Redesigning a nanobody against a Hymenobacter STAS/SEC14 domain protein

Our target is a STAS/SEC14 domain-containing protein from Hymenobacter.

Here is its sequence: MIYHSPEHNYLLAEWRGHHDSESARLGCQRLLQEVYKTGSKRLLNDSSEVFGEWKELAAWIGATFIPQLQQAGIEAIAWVNAMDWPARSCVASSVHHTPHPVVTIFDFDQLEEARHWLQAGS

And here is the nanobody we start from: EVQLVESGGGLVQPGGSLTLSCAASGFTIALNPMAWYRQAPGKKRELVAFIKGSGRTTYMDSVKGRFTISRDNAKNSVYLQMNSLRAEDTAVYYCAAYDKATYEYSWGQGTLVTVSS

Predicted complex (target, then binder):
Amino acid sequence: MIYHSPEHNYLLAEWRGHHDSESARLGCQRLLQEVYKTGSKRLLNDSSEVFGEWKELAAWIGATFIPQLQQAGIEAIAWVNAMDWPARSCVASSVHHTPHPVVTIFDFDQLEEARHWLQAGS
Amino acid sequence: EVQLVESGGGLVQPGGSLTLSCAASGFTIALNPMAWYRQAPGKKRELVAFIKGSGRTTYMDSVKGRFTISRDNAKNSVYLQMNSLRAEDTAVYYCAAYDKATYEYSWGQGTLVTVSS
Repeated sequence: MIYHSPEHNYLLAEWRGHHDSESARLGCQRLLQEVYKTGSKRLLNDSSEVFGEWKELAAWIGATFIPQLQQAGIEAIAWVNAMDWPARSCVASSVHHTPHPVVTIFDFDQLEEARHWLQAGS
Repeated sequence: EVQLVESGGGLVQPGGSLTLSCAASGFTIALNPMAWYRQAPGKKRELVAFIKGSGRTTYMDSVKGRFTISRDNAKNSVYLQMNSLRAEDTAVYYCAAYDKATYEYSWGQGTLVTVSS
């Protein structure tokens, strides 16, 4: 689910349920389309309730997809980490492969801290 | 030192029930998330159920409606009630504690659940 908050000027991406490399790639494609559509500069990426793993895609997310978001205008990403252990490893891998720091990780119970951080940095 | 001790595993017929227990020591479970994971032979360890410090629970789809995670903060323990057990529920079940101070998981030794005719 992707929500645009005009009042707070950020995109919220909510990921829920089981994900693998294919479903994660489809979600990434939809998110990039929404960034272009809305012109948003800030992204709240809530992966707190994601289960599963996408090891094959994790490097691509960091090395290719996040730079694509930056080229589309994203300047800050608050990534709320997953509670599920294998998903946490994929998040760490994606951040490790990101060439320019744009992502700040918040833990799965820190969604409101992440939201405030994005709002304060505007 | 965090120690998690699981108990309650065993052999059960399909359709049966088991209650798993996890006693924590060296760690106060109140306000901290707790979870049950399982690992079947030849498979990766997977999340079964998660309970947040708030008491909110999350379950994998295949166990929703059959399994219930709960906590007893006074006994420093977490439980997994497993009903309507199926052969595919056969696994070693691990108690896991998330330490919000260190952002790390601690694991028990596991308890074997076998669902077989």

Every structure and every change in binding that follows is computed, and none has been measured.

Our first design carries Y103K, in the binder's CDR3 loop, with residues numbered sequentially along each chain. We can't say what the tyrosine touches, because the starting nanobody has no reliable placement on the target. Here's the takeaway for Y103K: predicted binding improves. The binder now takes up a definite position, with K103 just grazing the target's R88 and D107. A positive charge near the aspartate may help, but such faint contacts don't really explain the gain. This design becomes the current lead.

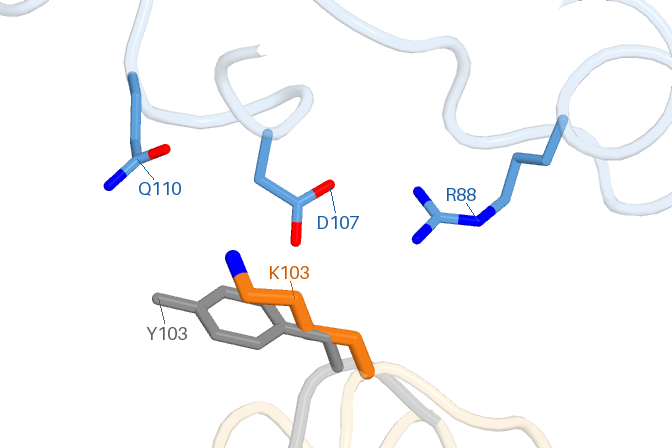
Y103K beside the target's R88, D107 and Q110, with the old side chain in gray, the new one in orange and target residues in blue. These views use one predicted model apiece and draw its polar contacts as dashes; the text counts only contacts that most of the models share.

Next come Y98F and Y105R, both in CDR3. Y98 hydrogen-bonds to the target's R88 and D107 and lies against them and F108. Y105 hydrogen-bonds to the backbone of the target's M83 and rests on W85. Predicted binding after this pair is much weaker. The binder no longer has a dependable position. Both mutations remove a hydroxyl, and one also removes a ring, so either could be responsible.

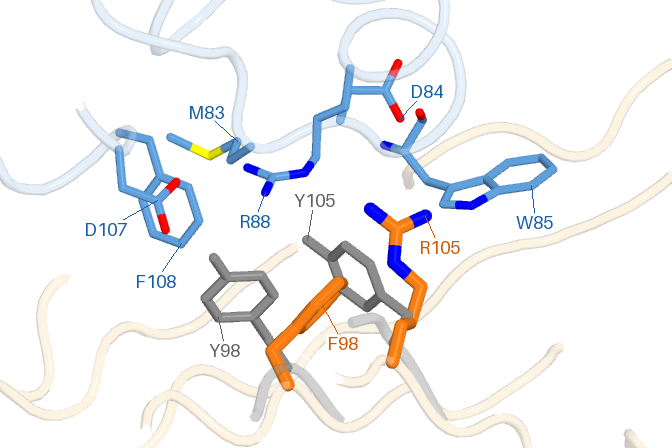
Y98F and Y105R, laid onto the lead's pose, near the target's M83, W85, R88, D107 and F108.

Now take P33H in CDR1 with T58A in CDR2. The proline sits against the target's F108, and the threonine against its F51. Summary for this pair: a predicted setback. H33 keeps the contact with the target's F108 and adds packing and a hydrogen bond to D109, while A58 only brushes the target's F51 and M83. Perhaps the packing lost with the small alanine outweighs the new bond, though we can't separate the effects.

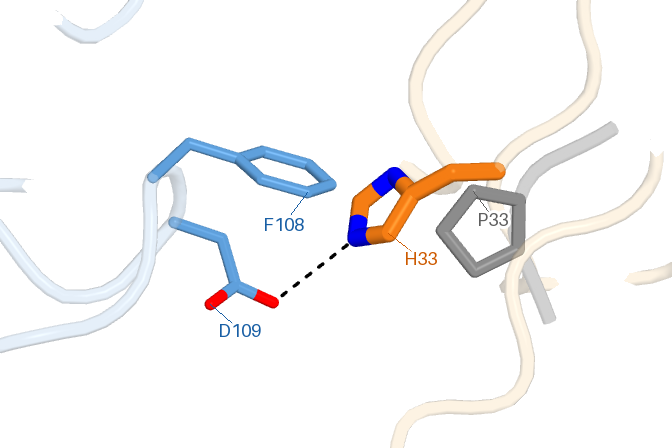
P33H beside the target's F108 and D109.

The following design combines Y98P with K103Y, which restores the starting tyrosine. Y98 engages the target's R88, D107 and F108, while K103 skims its R88 and D107. In terms of binding the target, these mutations presumably make the binder far inferior to the current lead, as modelled. No trustworthy pose emerges. Proline offers neither the ring nor the hydroxyl of Y98, and the reversion undoes an earlier gain, so both may contribute.

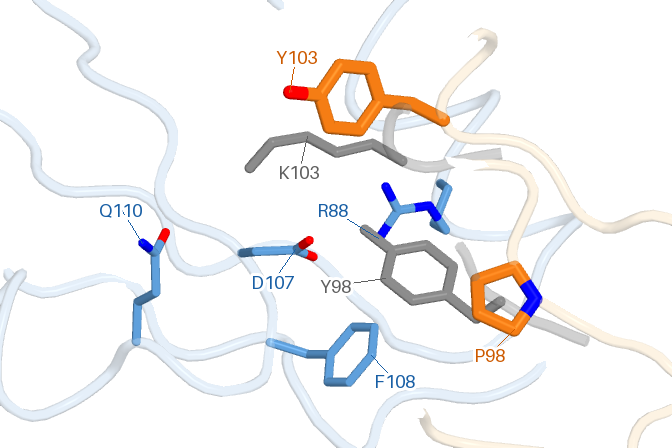
Y98P and K103Y, laid onto the lead's pose, near the target's R88, D107, F108 and Q110.

What about Y98P alone? We keep K103 and replace only the tyrosine that hydrogen-bonds to the target's R88 and D107 and leans on F108. After Y98P, the predicted affinity for the target is much lower. Again the binder can't be placed with confidence, so this mutation is sufficient to do the damage. The likely cause is the loss of the tyrosine's contacts, although proline could also distort the base of CDR3.

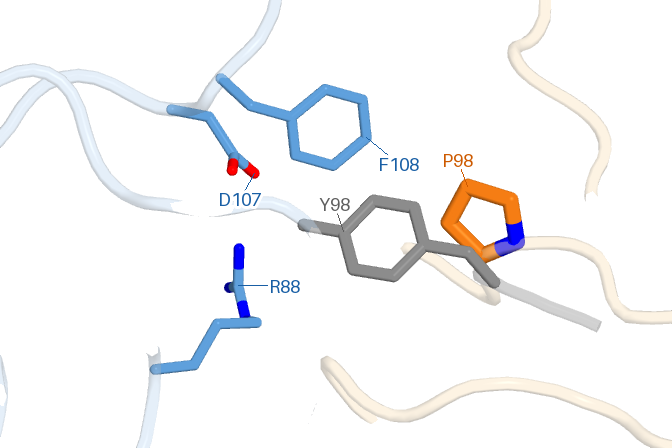
Y98P beside the target's R88, D107 and F108.

Let's move to CDR2 and F50M. This phenylalanine nestles against the target's M83 and F108. Here's the takeaway for F50M: computed binding deteriorates sharply. The complex has no well-defined arrangement. Methionine is hydrophobic too, so being greasy seems insufficient here; this part of the target probably suits a flat, rigid ring better than a flexible chain.

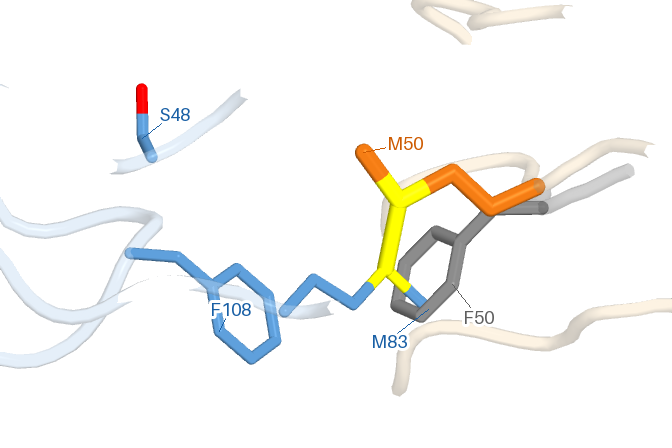
F50M beside the target's S48, M83 and F108.

Now we have P33Y in CDR1 with K100R in CDR3. P33 touches the target's F108, and K100 forms a salt bridge with its D109. Predicted binding after these mutations is about the same. Y33 lies against the target's F108 and D109 and hydrogen-bonds to D109, R100 preserves the salt bridge, and the binder's K52 now reaches F108 as well. The added contacts don't explain the lack of gain. The current lead stays as it is.

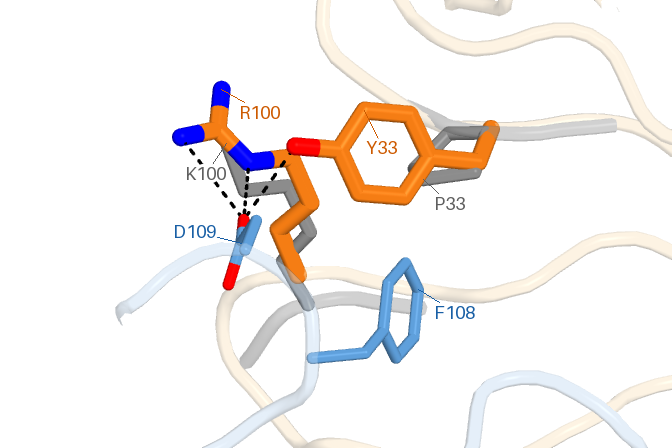
P33Y and K100R beside the target's F108 and D109.

Consider two neighbours in CDR2, T58V and Y59V. T58 rests on the target's F51, while Y59 makes no lasting contact with the target. Summary for T58V with Y59V: a predicted improvement. V58 meets both F51 and M83 of the target, and the binder's framework residue M60 also settles against F51. Valine replaces threonine's hydroxyl with a methyl group, which plausibly suits this nonpolar patch, though V59 may contribute indirectly. Both mutations join Y103K in the current lead.

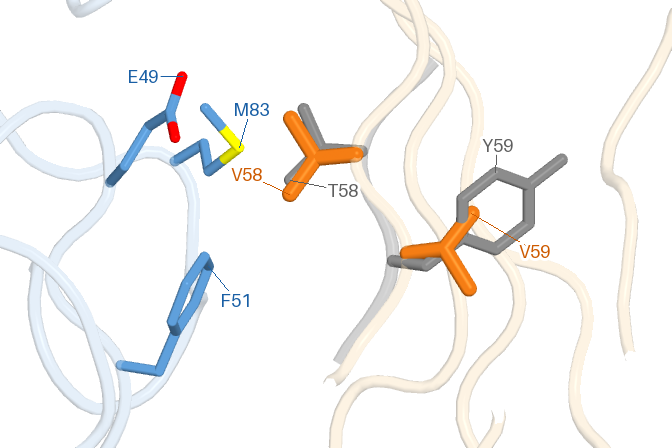
T58V and Y59V near the target's E49, F51 and M83.

On that background comes K103Y with Y105M. K103 lightly touches the target's R88 and D107, and Y105 holds the backbone of the target's M83 while lying on W85. In terms of modelled binding, this pair makes the binder far inferior to the current lead. Y103 makes the same glancing contacts as the lysine. M105 still meets the target's W85, but the backbone hydrogen bond is gone. That loss may matter, although the reversion at 103 could share the blame.

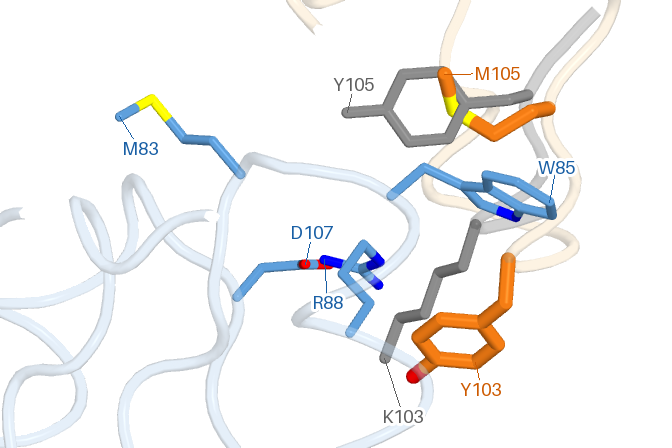
Y105M and K103Y beside the target's M83, W85, R88 and D107.

Another design pairs P33K with Y105I. The proline contacts the target's F108, and the tyrosine its W85 and the backbone of M83. After these mutations, the expected affinity for the target is much lower. We get no reliable pose to inspect. Isoleucine cannot make the tyrosine's hydrogen bond, and lysine brings a charge toward a hydrophobic contact; either might unsettle the interface.

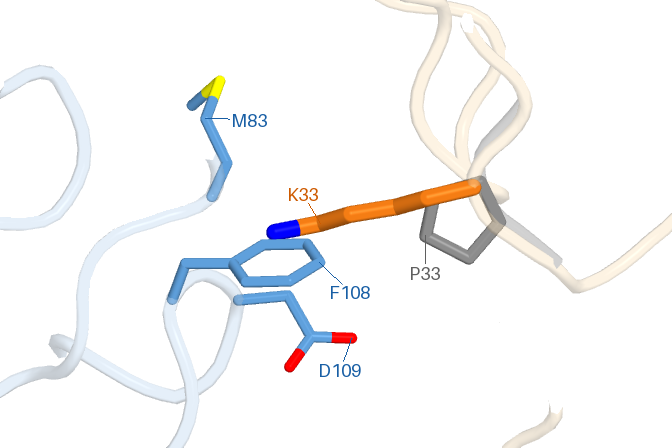
P33K, laid onto the lead's pose, near the target's M83, F108 and D109.

Within CDR3 again, we have Y98E and K103L. Y98 hydrogen-bonds to the target's R88 and D107 and touches F108, while K103 sits at the edge of R88 and D107. Here's the takeaway for this pair: predicted binding deteriorates. The binder shifts, with E98 forming a salt bridge to the target's R88 and touching W85, and L103 meeting the target's A92. The binder's P33 leaves the target's F108 for W85, which the binder's A35 also reaches. Its L47 moves from the target's F51 to M83, and its K44 loses a salt bridge with the target's E53. The new contacts apparently don't repay those given up.

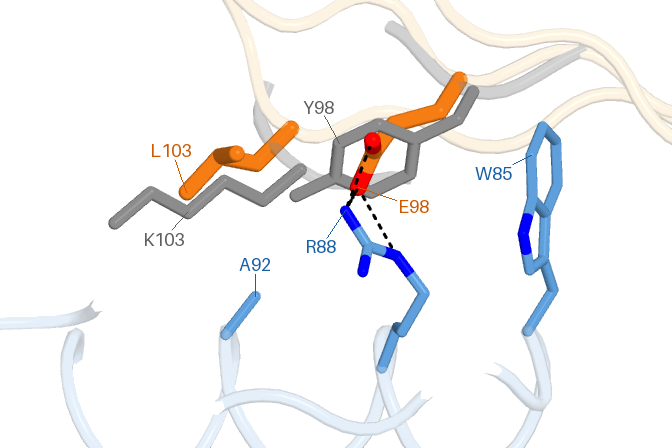
Y98E and K103L, with the old binder laid onto the new pose, near the target's W85, R88 and A92.

P33Y now appears with K52F, in CDR2. P33 lies against the target's F108, and K52 forms a salt bridge with its E49. Predicted binding after P33Y and K52F is stronger. Y33 covers the target's F108 and D109 and hydrogen-bonds to D109, while F52 presses on the target's M83 and F108. The salt bridge at 52 goes, as does the one from the binder's K100 to the target's D109, so aromatic packing here seems worth more than those charge pairs. P33Y brought no gain alongside K100R, which hints at a role for F52 or for the rings together. Both mutations enter the current lead.

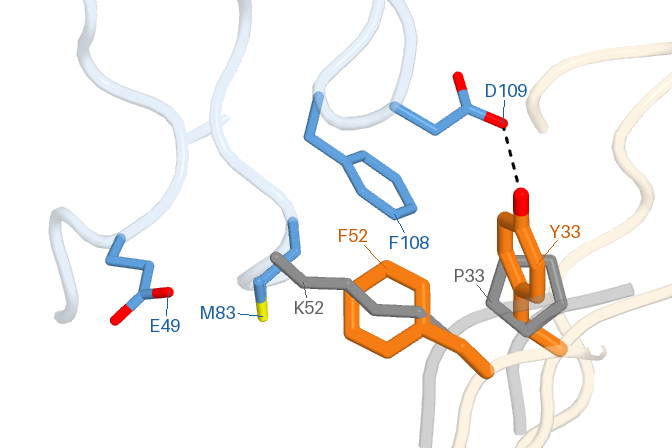
P33Y and K52F beside the target's E49, M83, F108 and D109.

Next is A30S, in CDR1, where the alanine has no persistent contact with the target. Summary for A30S: a predicted neutral change. The serine doesn't engage the target either, which is probably why the added hydroxyl makes little difference. We keep the alanine.

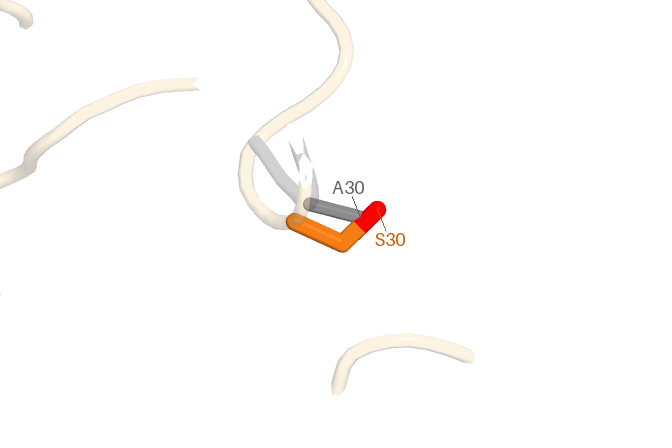
A30S, with no target residue close enough to be drawn.

In CDR2, we turn to F52L with V58N. F52 rests on the target's M83 and F108, and V58 on the same methionine. In terms of predicted binding, the pair leaves the binder far inferior to the current lead. L52 retains only the target's M83, and N58 has no stable contact. The binder's Y33 trades the target's D109 for M83, and its Y37 stops packing against the target's W85, although its L47 and F50 pick up the target's D84 and F51, respectively. A smaller side chain and a polar one probably cover this hydrophobic surface less well.

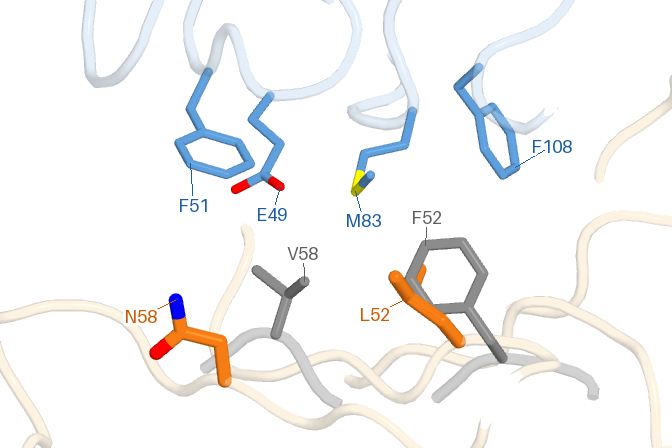
F52L and V58N near the target's E49, F51, M83 and F108.

Now consider F52M with Y98W. F52 spans the target's M83 and F108. Y98 hydrogen-bonds to the target's R88 and D107 and, in this lead, lies against R88 and F108. After these mutations, the computed affinity for the target is much lower. M52 reaches the target's M83 but misses F108, and W98 keeps the tyrosine's packing without its hydrogen bonds. Either loss could account for the drop.

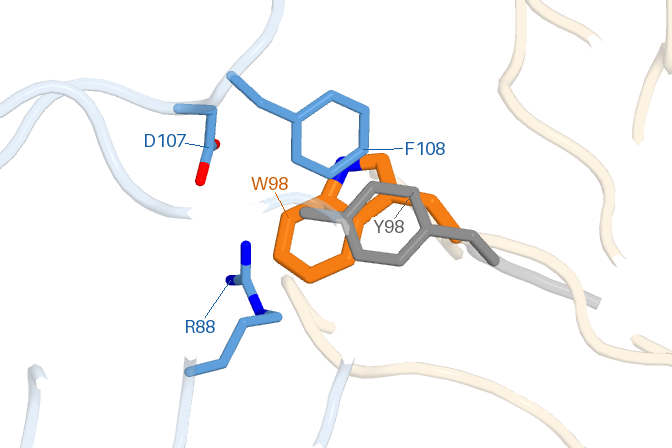
Y98W beside the target's R88, D107 and F108.

Then we have Y98N and Y105L. Y98 works against the target's R88, D107 and F108, and Y105 against its M83 backbone and W85. Here's the takeaway for this pair: modelled binding deteriorates greatly. The binder finds no convincing position. Both replacements are shorter and lack a ring, so they probably cannot supply packing and a distant hydrogen bond together, as tyrosine does.

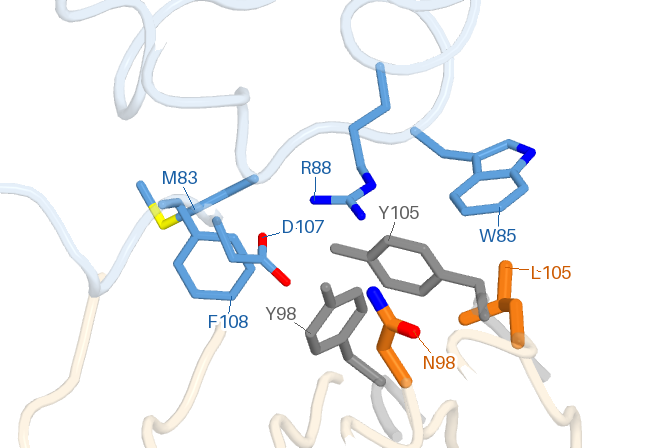
Y98N and Y105L near the target's M83, W85, R88, D107 and F108.

Back in CDR1, take Y33W by itself. The tyrosine lies along the target's F108 and D109 and hydrogen-bonds to D109. Predicted binding after Y33W is much weaker. Tryptophan touches the same residues, but the hydrogen bond disappears. That loss is a likely contributor, yet earlier leads managed with a proline that lacked the bond too, so the bulk of the larger ring may also count.

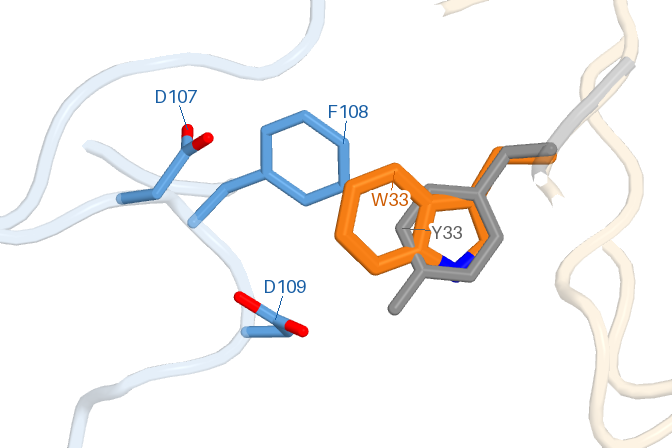
Y33W beside the target's D107, F108 and D109.

We come to F52R with R56G, both in CDR2. F52 contacts the target's M83 and F108, and R56 forms a salt bridge with its E49. Summary for F52R with R56G: a predicted setback. R52 takes over the salt bridge to the target's E49, while G56 makes no steady contact. The charge pair has moved and the aromatic packing is lost, which plausibly explains the decline, though glycine may also loosen the loop.

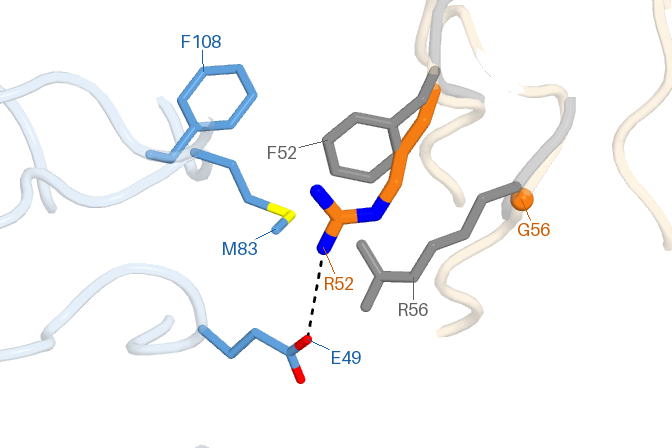
F52R and R56G near the target's E49, M83 and F108.

The best design overall therefore carries P33Y, K52F, T58V, Y59V and Y103K. It is predicted to bind far better than the starting nanobody, with moderate confidence in the modelled interface.

Here is its sequence: EVQLVESGGGLVQPGGSLTLSCAASGFTIALNYMAWYRQAPGKKRELVAFIFGSGRTVVMDSVKGRFTISRDNAKNSVYLQMNSLRAEDTAVYYCAAYDKATKEYSWGQGTLVTVSS

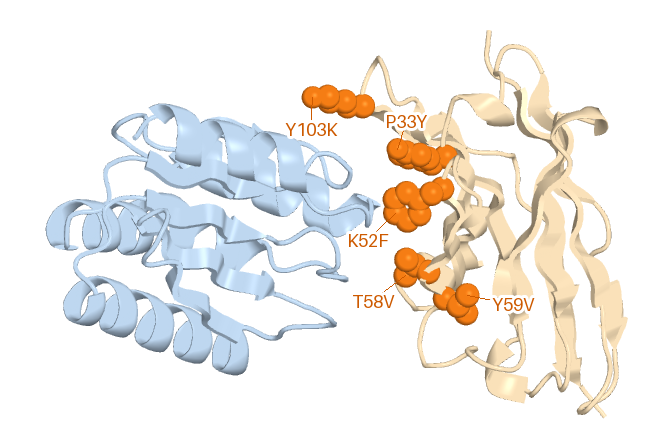
The whole final complex, with the target in pale blue, the binder in pale orange and the side chains that differ from the start as orange spheres.

So what does this target want from a binder? The predictions favor aromatic rings at binder positions 50 and 52, over the target's M83 and F108. They favor nonpolar support alongside, with valine at 58, which arrived together with V59, on the target's M83, and the binder's L47 and M60 on the target's F51.

Where that hydrophobic surface meets polar groups, they favor tyrosine, which can pack and hydrogen-bond at once. Y33 serves the target's F108 and D109, Y98 its R88, D107 and F108, and Y105 its W85 and M83 backbone. In the binder's framework, Y37 and W107 also lie against the target's W85, and Y37 hydrogen-bonds to that residue's backbone and to D84, though neither framework position was varied.

Positive charge has its place too. The binder's K44 and R56 pair with the target's E53 and E49, respectively, and lysine is preferred to tyrosine at 103, although in the final model it bonds to the target's R88 through its backbone.

The predictions argue directly against methionine at 50, proline at 98 and tryptophan at 33. With less certainty, because the mutations came in pairs, they argue against the other replacements tried for Y98 and Y105, against giving up the ring at 52, and against a tiny or polar residue at 58. What they favor is keeping the hydrophobic patch covered and the tyrosine hydrogen bonds around it intact.